The target is (+)-neomenthol dehydrogenase from vascular plants.

Target sequence: MSATRWWTESTIALVTGGNKGIGFEIVKKLAQQGLTVILTARNDEKGLDAAAKLKSQGLNVVFHRLDVLSSTSISQLADWLKHQFDGLDILINNAGIIDYEPGLASAQKVLDTNYKGVKDVTRQMLPLLRPSDGGARVVNVSSRLGQLLKLKDSALCGDIGKLEGLTEEKVDRFVEKYLQDVKDGRAVESGWPYRSYSVSKIALNAYTRVLSESMKNRADGQHIYINCVTPGHCKTDLTRNSGIYTAEEGAETPVWVALLPPHGPTGQFFAEKHVEDF

Starting binder sequence: MSQFVRDFFRSLESQGVDDEEFREEIEEAFDRLDENADWFQRADLALDLVYEYNKKVNDDDDDDKVMLNF

The predicted pose of the binder on its target:
């Protein structure tokens, strides 16, 4: 695989949840590589402040508001991208929440944000992904907490873990079953993970695989590489009892995946620049 | 102090969290944790501690909350 750079200053990347944490560091690192980066955030003031900090360092960063829970907000961003840049080349789905409260309301909010919102953003941005020799990229920031081994029931593992026959409808049903089991007070006995966050990232990983498969045989011949990534440690580092990265460290693998040479992996889960099992 | 807890503190410092009471709570919680706890058990404890901290600082904006990078 050639190490030749395929991107330029005209390459457009968009990062959801870019105003703080890993998202901010992803924006910074992409812009340091010479890309034009759209930093998005739900809050205008925080997003403008984050973008201004990076602009003061000479980086090509532009802010636009985005609420992943609002289809109207997403469509407004999509229209703006079309008019300002004639689309985009890289989508980084980083916006998400973690919730530790039991109960349906909390679980619903987490699944709506980390799964359904990501799908809505991705669905509306797909038509704007520009063809190029380098190919387009979707990178879903996931988690080690979204690994299939978190499921305590073999039927649940089978339903979501086999790529053969996996569809978006099946992933949606997996999510709806979880929410119903939470509603009924049956989540633990049904073998679900302790946290709704884990379920949201399991679903996100499955969606990544489904979407990647659908992109492999596009009629227009465009190449779109769709991967998910944990900002955390790979398996080998877990044996050393190290588990937590700073935001700057956690942004390294997402950026690396986004900038991989053309004809690289798609539909994969990455940790510390290595492909790992789901 | 284990490497996990040192990395936890480093992550908090990088986010601007300078709260000695919270550090003491973390140390006490991890001292009570089974010494044979696996990585996921330690990660879950860390996430629970961060959740309670975020509630205490009473910030309803998800963008202001402390996060752990797993």
């Amino acid at each position: 695989m050639s190490a030749t750079r395929w991107w330029t200053e005209s390459t457009i990347a968009l990062v959801t949840g870019g105003n703080k944490g890993i998202g901010f560091e992803i924006v910074k690192k992409l812009a340091q590589q010479g890309l034009t980066v759209i930093l998005t955030a739900r809050n205008d003031e925080k997003g403008l402040d984050a973008a201004a900090k990076l602009k003061s360092q000479g980086l090509n960063v532009v802010f636009h508001r985005l609420d992943v829970l609002s289809s109207t907000s997403i469509s407004q961003l999509a229209d703006w991208l079309k008019h300002q840049f004639d689309g985009l080349d890289i989508l980084i789905n980083n916006a998400g929440i973690i919730d530790y409260e039991p109960g349906l309301a909390s679980a619903q909010k987490v699944l709506d944000t980390n799964y359904k919102g990501v799908k809505d953003v991705t669905r509306q941005m797909l038509p704007l992904l520009r063809p190029s020799d380098g190919g387009a990229r979707v990178v879903n920031v996931s988690s080690r907490l979204g690994q299939l081994l978190k499921l305590k029931d073999s039927a649940l593992c089978g339903d979501i873990g086999k790529l053969e026959g996996l569809t978006e409808e099946k992933v949606d049903r997996f999510v709806e079953k979880y929410l119903q089991d939470v509603k009924d007070g049956r989540a633990v006995e049904s073998g679900w993970p302790y946290r709704s966050y884990s379920v949201s990232k399991i679903a996100l990983n499955a969606y990544t695989r489904v979407l990647s498969e659908s992109m492999k045989n596009r009629a227009d011949g465009q190449h779109i590489y769709i991967n998910c990534v944990t900002p955390g440690h790979c398996k080998t580092d877990l044996t050393r009892n190290s588990g937590i990265y700073t935001a700057e460290e956690g942004a390294e693998t997402p950026v690396w995946v986004a900038l991989l040479p053309p004809h690289g992996p798609t539909g994969q889960f990455f940790a510390e620049k290595h492909v790992e099992d789901f | 102090m284990s490497q996990f807890v040192r990395d936890f503190f480093r992550s908090l410092e990088s986010q601007g969290v300078d709260d000695e009471e919270f550090r003491e709570e973390i140390e006490e919680a991890f001292d009570r944790l089974d010494e044979n706890a696996d990585w996921f058990q330690r990660a879950d404890l860390a996430l629970d501690l961060v959740y309670e901290y975020n509630k205490k600082v009473n910030d309803d904006d998800d963008d202001d909350k402390v996060m752990l990078n797993f």

Every structure and effect on binding described here is computed, not measured.

## Design 1

Problem: Binder Tyr51, in helix 3, contacts target Tyr100 and hydrogen-bonds to Glu101; binder Lys65, in the tail, grazes target Lys20. Does Tyr51→Gly/Lys65→Glu enhance predicted affinity?

Solution: Yes, and both edits carry forward. The new residues only brush target Tyr100, while binder Phe4 gains contact with target Ser242, and binder Asp48 with target Tyr194. Removing bulk, or positive charge near Lys20, may improve the fit.

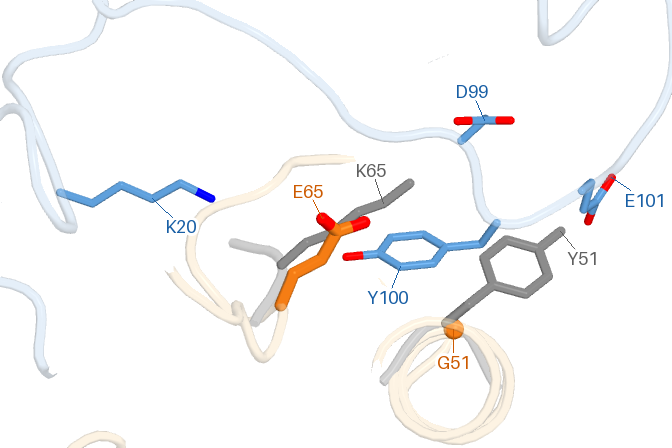
Tyr51→Gly/Lys65→Glu near target Lys20, Tyr100 and Glu101, with old side chains gray, new ones orange and target residues blue. Only one of the repeated predictions is pictured each time, with dashes for its possible hydrogen bonds; a bond that most other predictions lack is treated as absent in the text.

## Design 2

Problem: Binder Val50 and Glu65 lie by target Tyr100. The binder's terminal Phe70 contacts target Leu145, Gly243 and Ile244, its backbone bonding to Ser143, Arg144 and Thr230. Would Val50→Met/Glu65→Lys/Phe70→Asn hurt the modelled grip?

Solution: Yes, severely, and no reliable bound structure emerges. Losing a hydrophobic anchor at position 70 is one plausible cause.

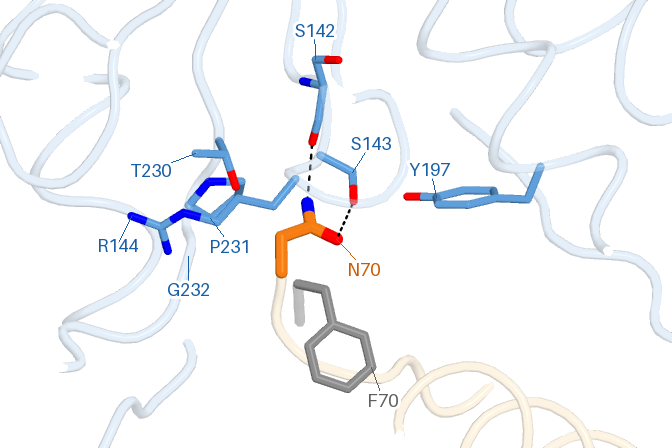
Phe70→Asn near target Ser143, Arg144 and Thr230.

## Design 3

Problem: In helix 3, binder Phe40 contacts target Leu145, Leu149 and Lys150, and binder Leu47 meets target Ile98 and Arg195. Binder Asp48 bonds to target Tyr194 and Arg195. Is Phe40→Tyr/Leu47→Met/Asp48→Asn a poorer predicted binder?

Solution: Yes, poorer. Tyr40 loses Leu149, Met47 trades Ile98 for Leu145, and Asn48 keeps only a hydrogen bond to Arg195. Losing the Asp48 salt bridge may contribute.

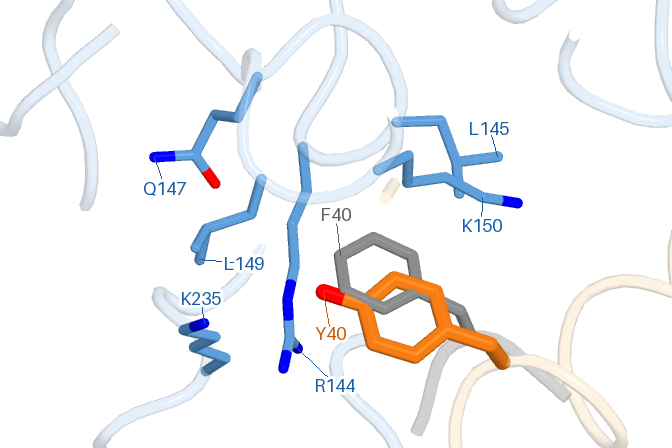
Phe40→Tyr near target Leu145, Leu149 and Lys150.

## Design 4

Problem: Binder Trp39, in helix 3, contacts target Arg144, Leu145 and His233 and bonds to Ser242's backbone. In the binder's tail, Asp62's backbone bonds to target Lys20. Does Trp39→Phe/Asp62→Glu enhance predicted affinity?

Solution: No, it is comparable, and Design 1 stays. Phe39 touches only target Arg144 and Gly243, while binder Glu62 and Asp63 gain salt bridges to target Arg42 and Lys20, respectively. Gains and losses may cancel.

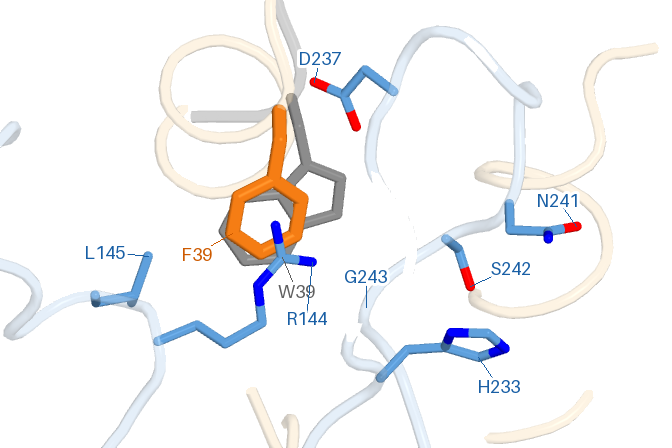
Trp39→Phe near target Arg144, His233 and Ser242.

## Design 5

Problem: In helix 3, binder Asp44 forms salt bridges with target Lys150 and Arg195, and binder Asn54 grazes target Tyr100. Would Asp44→Asn/Asn54→Phe hurt the modelled grip?

Solution: Yes, it would weaken it. Neutral Asn44 hydrogen-bonds to Arg195 without the salt bridges, and Phe54 finds no lasting partner. The binder shifts, and its Asp61 and Asp63 lose contacts with target Lys46. Either edit could be responsible.

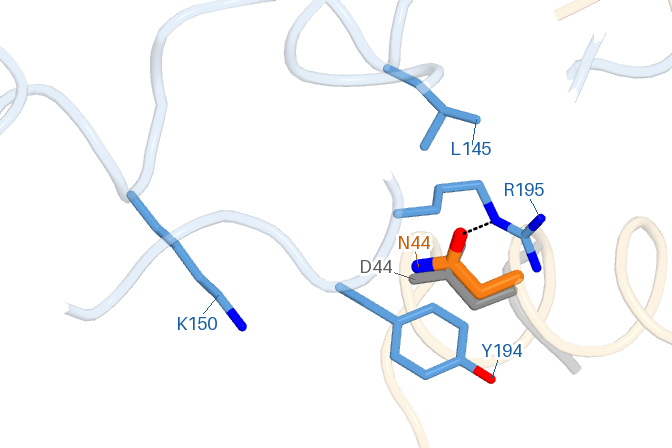
Asp44→Asn near target Lys150, Tyr194 and Arg195.

## Design 6

Problem: Binder Asp7, in helix 1, hydrogen-bonds to target Ser242, and the tail's Asp61 pairs with target Lys46. Is Asp7→Thr/Asp61→Trp a poorer predicted binder?

Solution: Yes, poorer. Thr7 moves to target Gly243 and Ile244, and Trp61 to target Arg42 and Lys109. Binder positions 61 and 63 both lose salt bridges to Lys46, suggesting that this lysine favors acidic partners.

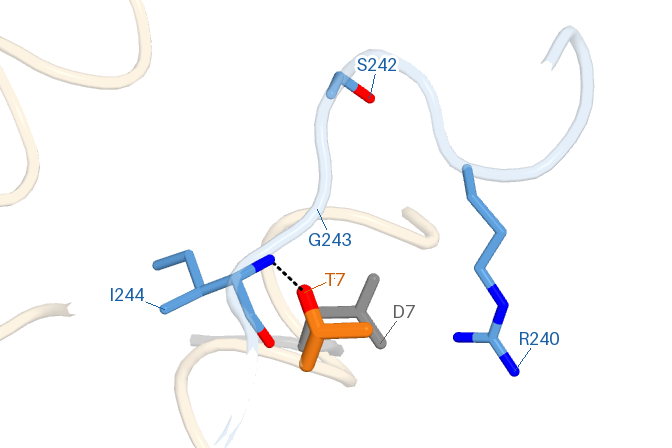
Asp7→Thr near target Ser242, Gly243 and Ile244.

## Design 7

Problem: Binder Trp39 lies against target Arg144, binder Asp44 pairs with target Lys150 and Arg195, and binder Asp62 bonds to target Lys20. Does Trp39→Phe/Asp44→Asn/Asp62→Glu enhance predicted affinity over Design 1?

Solution: Yes, and all three edits carry forward. Phe39 meets target Arg144 and Gly243, Asn44 hydrogen-bonds to Arg195, Glu62 retains Lys20, and binder Ala43 reaches target Leu145. Only Asn44 separates this from Design 4, so it helps in this setting, perhaps because an amide is easier to bury than a charge.

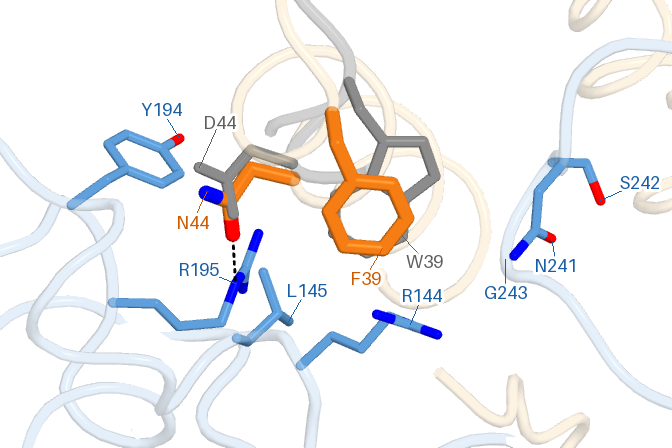
Trp39→Phe/Asp44→Asn near target Arg144, Tyr194 and Arg195.

## Design 8

Problem: Binder Phe8, in helix 1, rests against target Ile244. Binder Asn44 contacts target Tyr194 and Arg195, and binder Leu47 meets target Ile98, Tyr100 and Arg195. Would Phe8→His/Asn44→His/Leu47→Ile hurt the modelled grip?

Solution: Yes, badly; the binder cannot be placed with confidence. A more polar ring beside Ile244, or altered shapes beside Arg195, could spoil the fit.

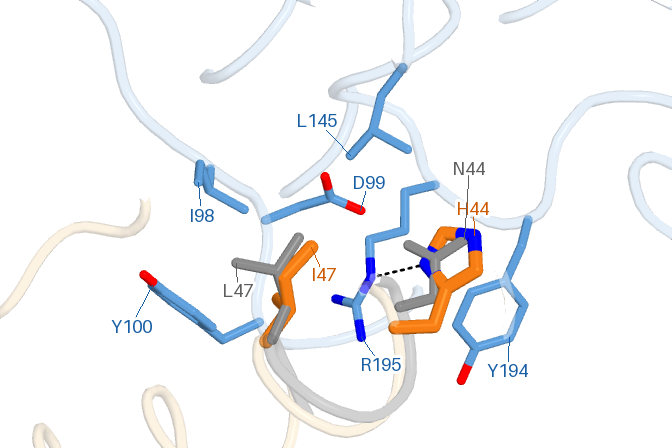
Leu47→Ile/Asn44→His near target Ile98, Tyr194 and Arg195.

## Design 9

Problem: Binder Phe40 contacts target Leu145, and binder Asn54 brushes target Tyr100. Is Phe40→Tyr/Asn54→Phe a poorer predicted binder than the best design so far?

Solution: Yes, much poorer. Tyr40 adds target Leu149, but Phe54 has no stable contact and binder Ala43 loses Leu145. These small changes do not explain so large a drop.

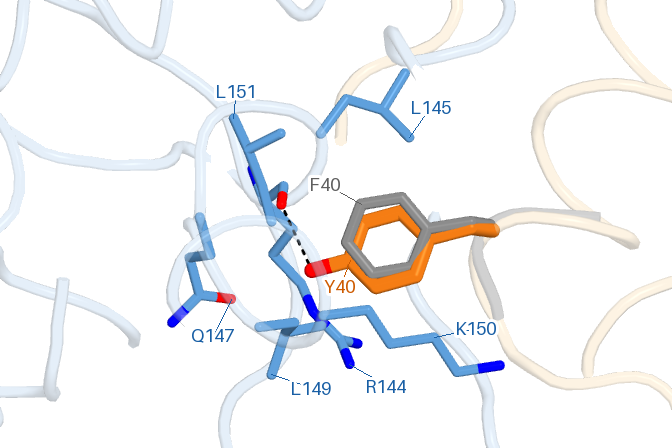
Phe40→Tyr near target Leu145 and Leu149.

## Design 10

Problem: Binder Glu24, in helix 2, lies off the interface, while binder Phe40 and Asn54 sit by target Leu145 and Tyr100. Does Glu24→Gln/Phe40→Tyr/Asn54→Phe enhance predicted affinity over the best design so far?

Solution: No, it is diminished. Tyr40 bonds to target Arg144's backbone, but binder Glu62 loses target Lys20. Gln24 and Phe54 hold no lasting contacts, leaving it unclear why Gln24 softens the loss seen in Design 9.

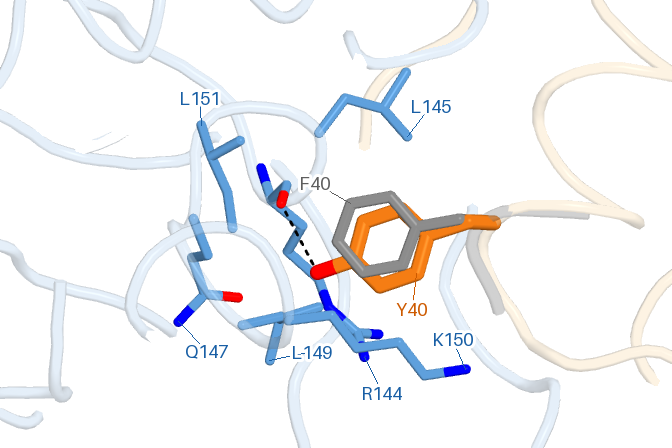
Phe40→Tyr near target Arg144, Leu145 and Leu149.

## Design 11

Problem: Binder Asn54 and Glu65 graze target Tyr100; binder Lys56, in helix 3, has no regular partner. Would Asn54→Phe/Lys56→Arg/Glu65→Arg hurt the modelled grip?

Solution: Yes, it would weaken it, although Phe54 now lies against Tyr100 and Arg65's backbone bonds to target Lys20. Arg56 stays unengaged. Positive charge near Lys20 may outweigh the added contacts.

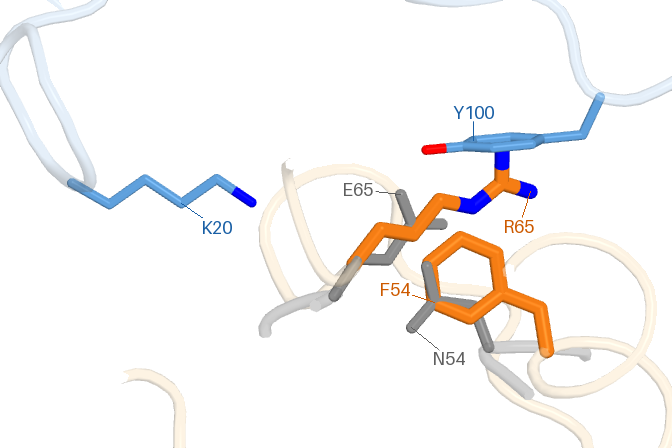
Glu65→Arg/Asn54→Phe near target Lys20 and Tyr100.

## Design 12

Problem: Binder Tyr53, in helix 3, makes no sustained target contact, and binder Glu65 skims target Tyr100. Is Tyr53→Trp/Glu65→Arg a poorer predicted binder?

Solution: Yes, poorer. Trp53 remains off the interface, and Arg65's backbone again bonds to target Lys20. Charge reversal in the acidic tail is the likelier cause, though it is not tested alone.

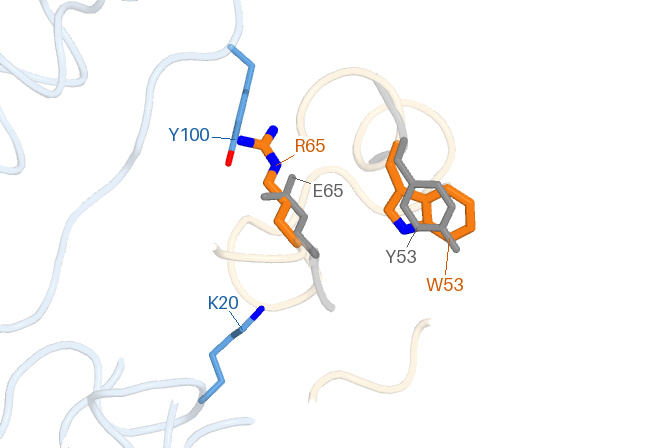
Glu65→Arg/Tyr53→Trp with target Lys20 and Tyr100.

## Design 13

Problem: Binder Asp48 hydrogen-bonds to target Tyr194 and pairs with Arg195; the tail's Met67 rests against target Lys20. Does Asp48→Glu/Met67→Arg enhance predicted affinity?

Solution: No, it is sharply diminished, with no dependable model of the complex. Glutamate may be too long for its site, or arginine may repel Lys20.

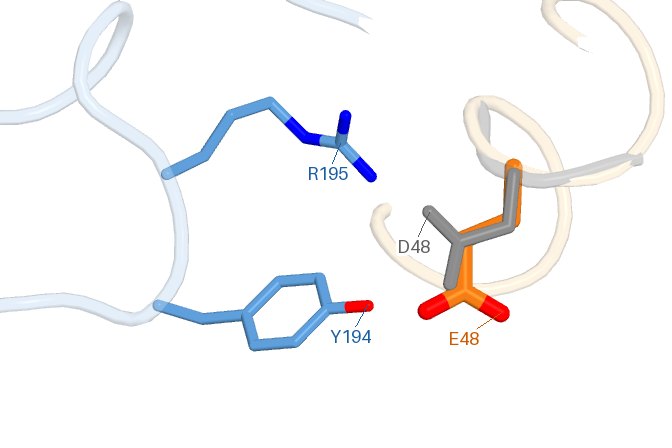
Asp48→Glu near target Tyr194 and Arg195, with the variant overlaid on the earlier design's pose.

## Design 14

Problem: Binder Gln3, in helix 1, grazes target Arg240 and Ser242. Binder Asn69 contacts target Ile22 and Pro231 and bonds to Tyr245's backbone, while binder Phe70 sits against target Leu145 and Ile244. Would Gln3→Glu/Asn69→His/Phe70→Ile hurt the modelled grip?

Solution: Yes, it would weaken it. Glu3 gains a salt bridge to Arg240, but His69 loses the Tyr245 bonds. Ile70 keeps Leu145 and Ile244 yet loses backbone bonds to target Arg144 and Thr230. The tail's lost hydrogen bonds probably outweigh the gain.

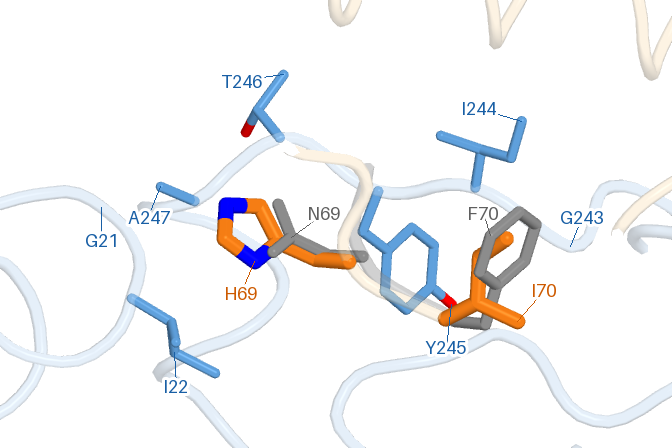
Asn69→His/Phe70→Ile near target Ile22, Ile244 and Tyr245.

## What the target wants

Design 7 is the best overall, predicted to bind far better than the start, with a confidently modelled interface. It carries Trp39→Phe/Asp44→Asn/Tyr51→Gly/Asp62→Glu/Lys65→Glu.

Final binder sequence: MSQFVRDFFRSLESQGVDDEEFREEIEEAFDRLDENADFFQRANLALDLVGEYNKKVNDDDEDDEVMLNF

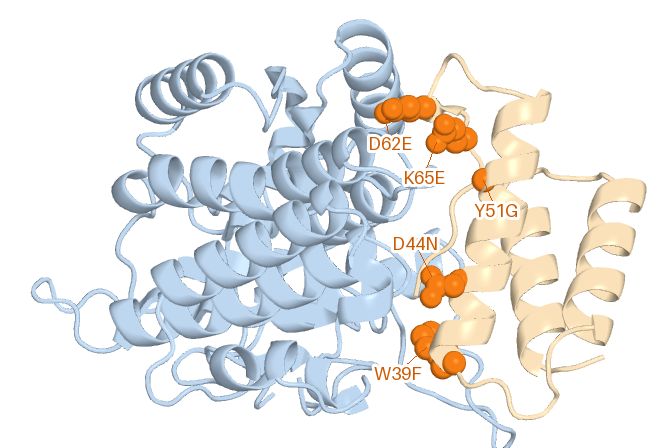
The final complex, with the target pale blue, the binder pale orange and side chains that differ from the start as orange spheres.

The predictions favor hydrophobic binder residues around target Ile244 (Phe4, Phe8, Phe70), Leu145 (Phe40, Ala43, Phe70) and Ile98 (Leu47), with an aromatic ring at binder position 39 against target Arg144. At target Tyr194 and Arg195, they favor short polar partners: Asp48 and, alongside Phe39 and Glu62, neutral Asn44. They also favor an acidic tail at binder positions 61–65 near target Lys20 and Lys46, and hydrogen bonds from binder Asp7 to target Ser242 and from binder Asn69 to target Tyr245.

They disfavor adding positive charge to the tail, replacing the terminal Asn69 and Phe70, and introducing Tyr40 or Phe54 into the binder. Because these edits come in combinations, each individual preference remains an inference.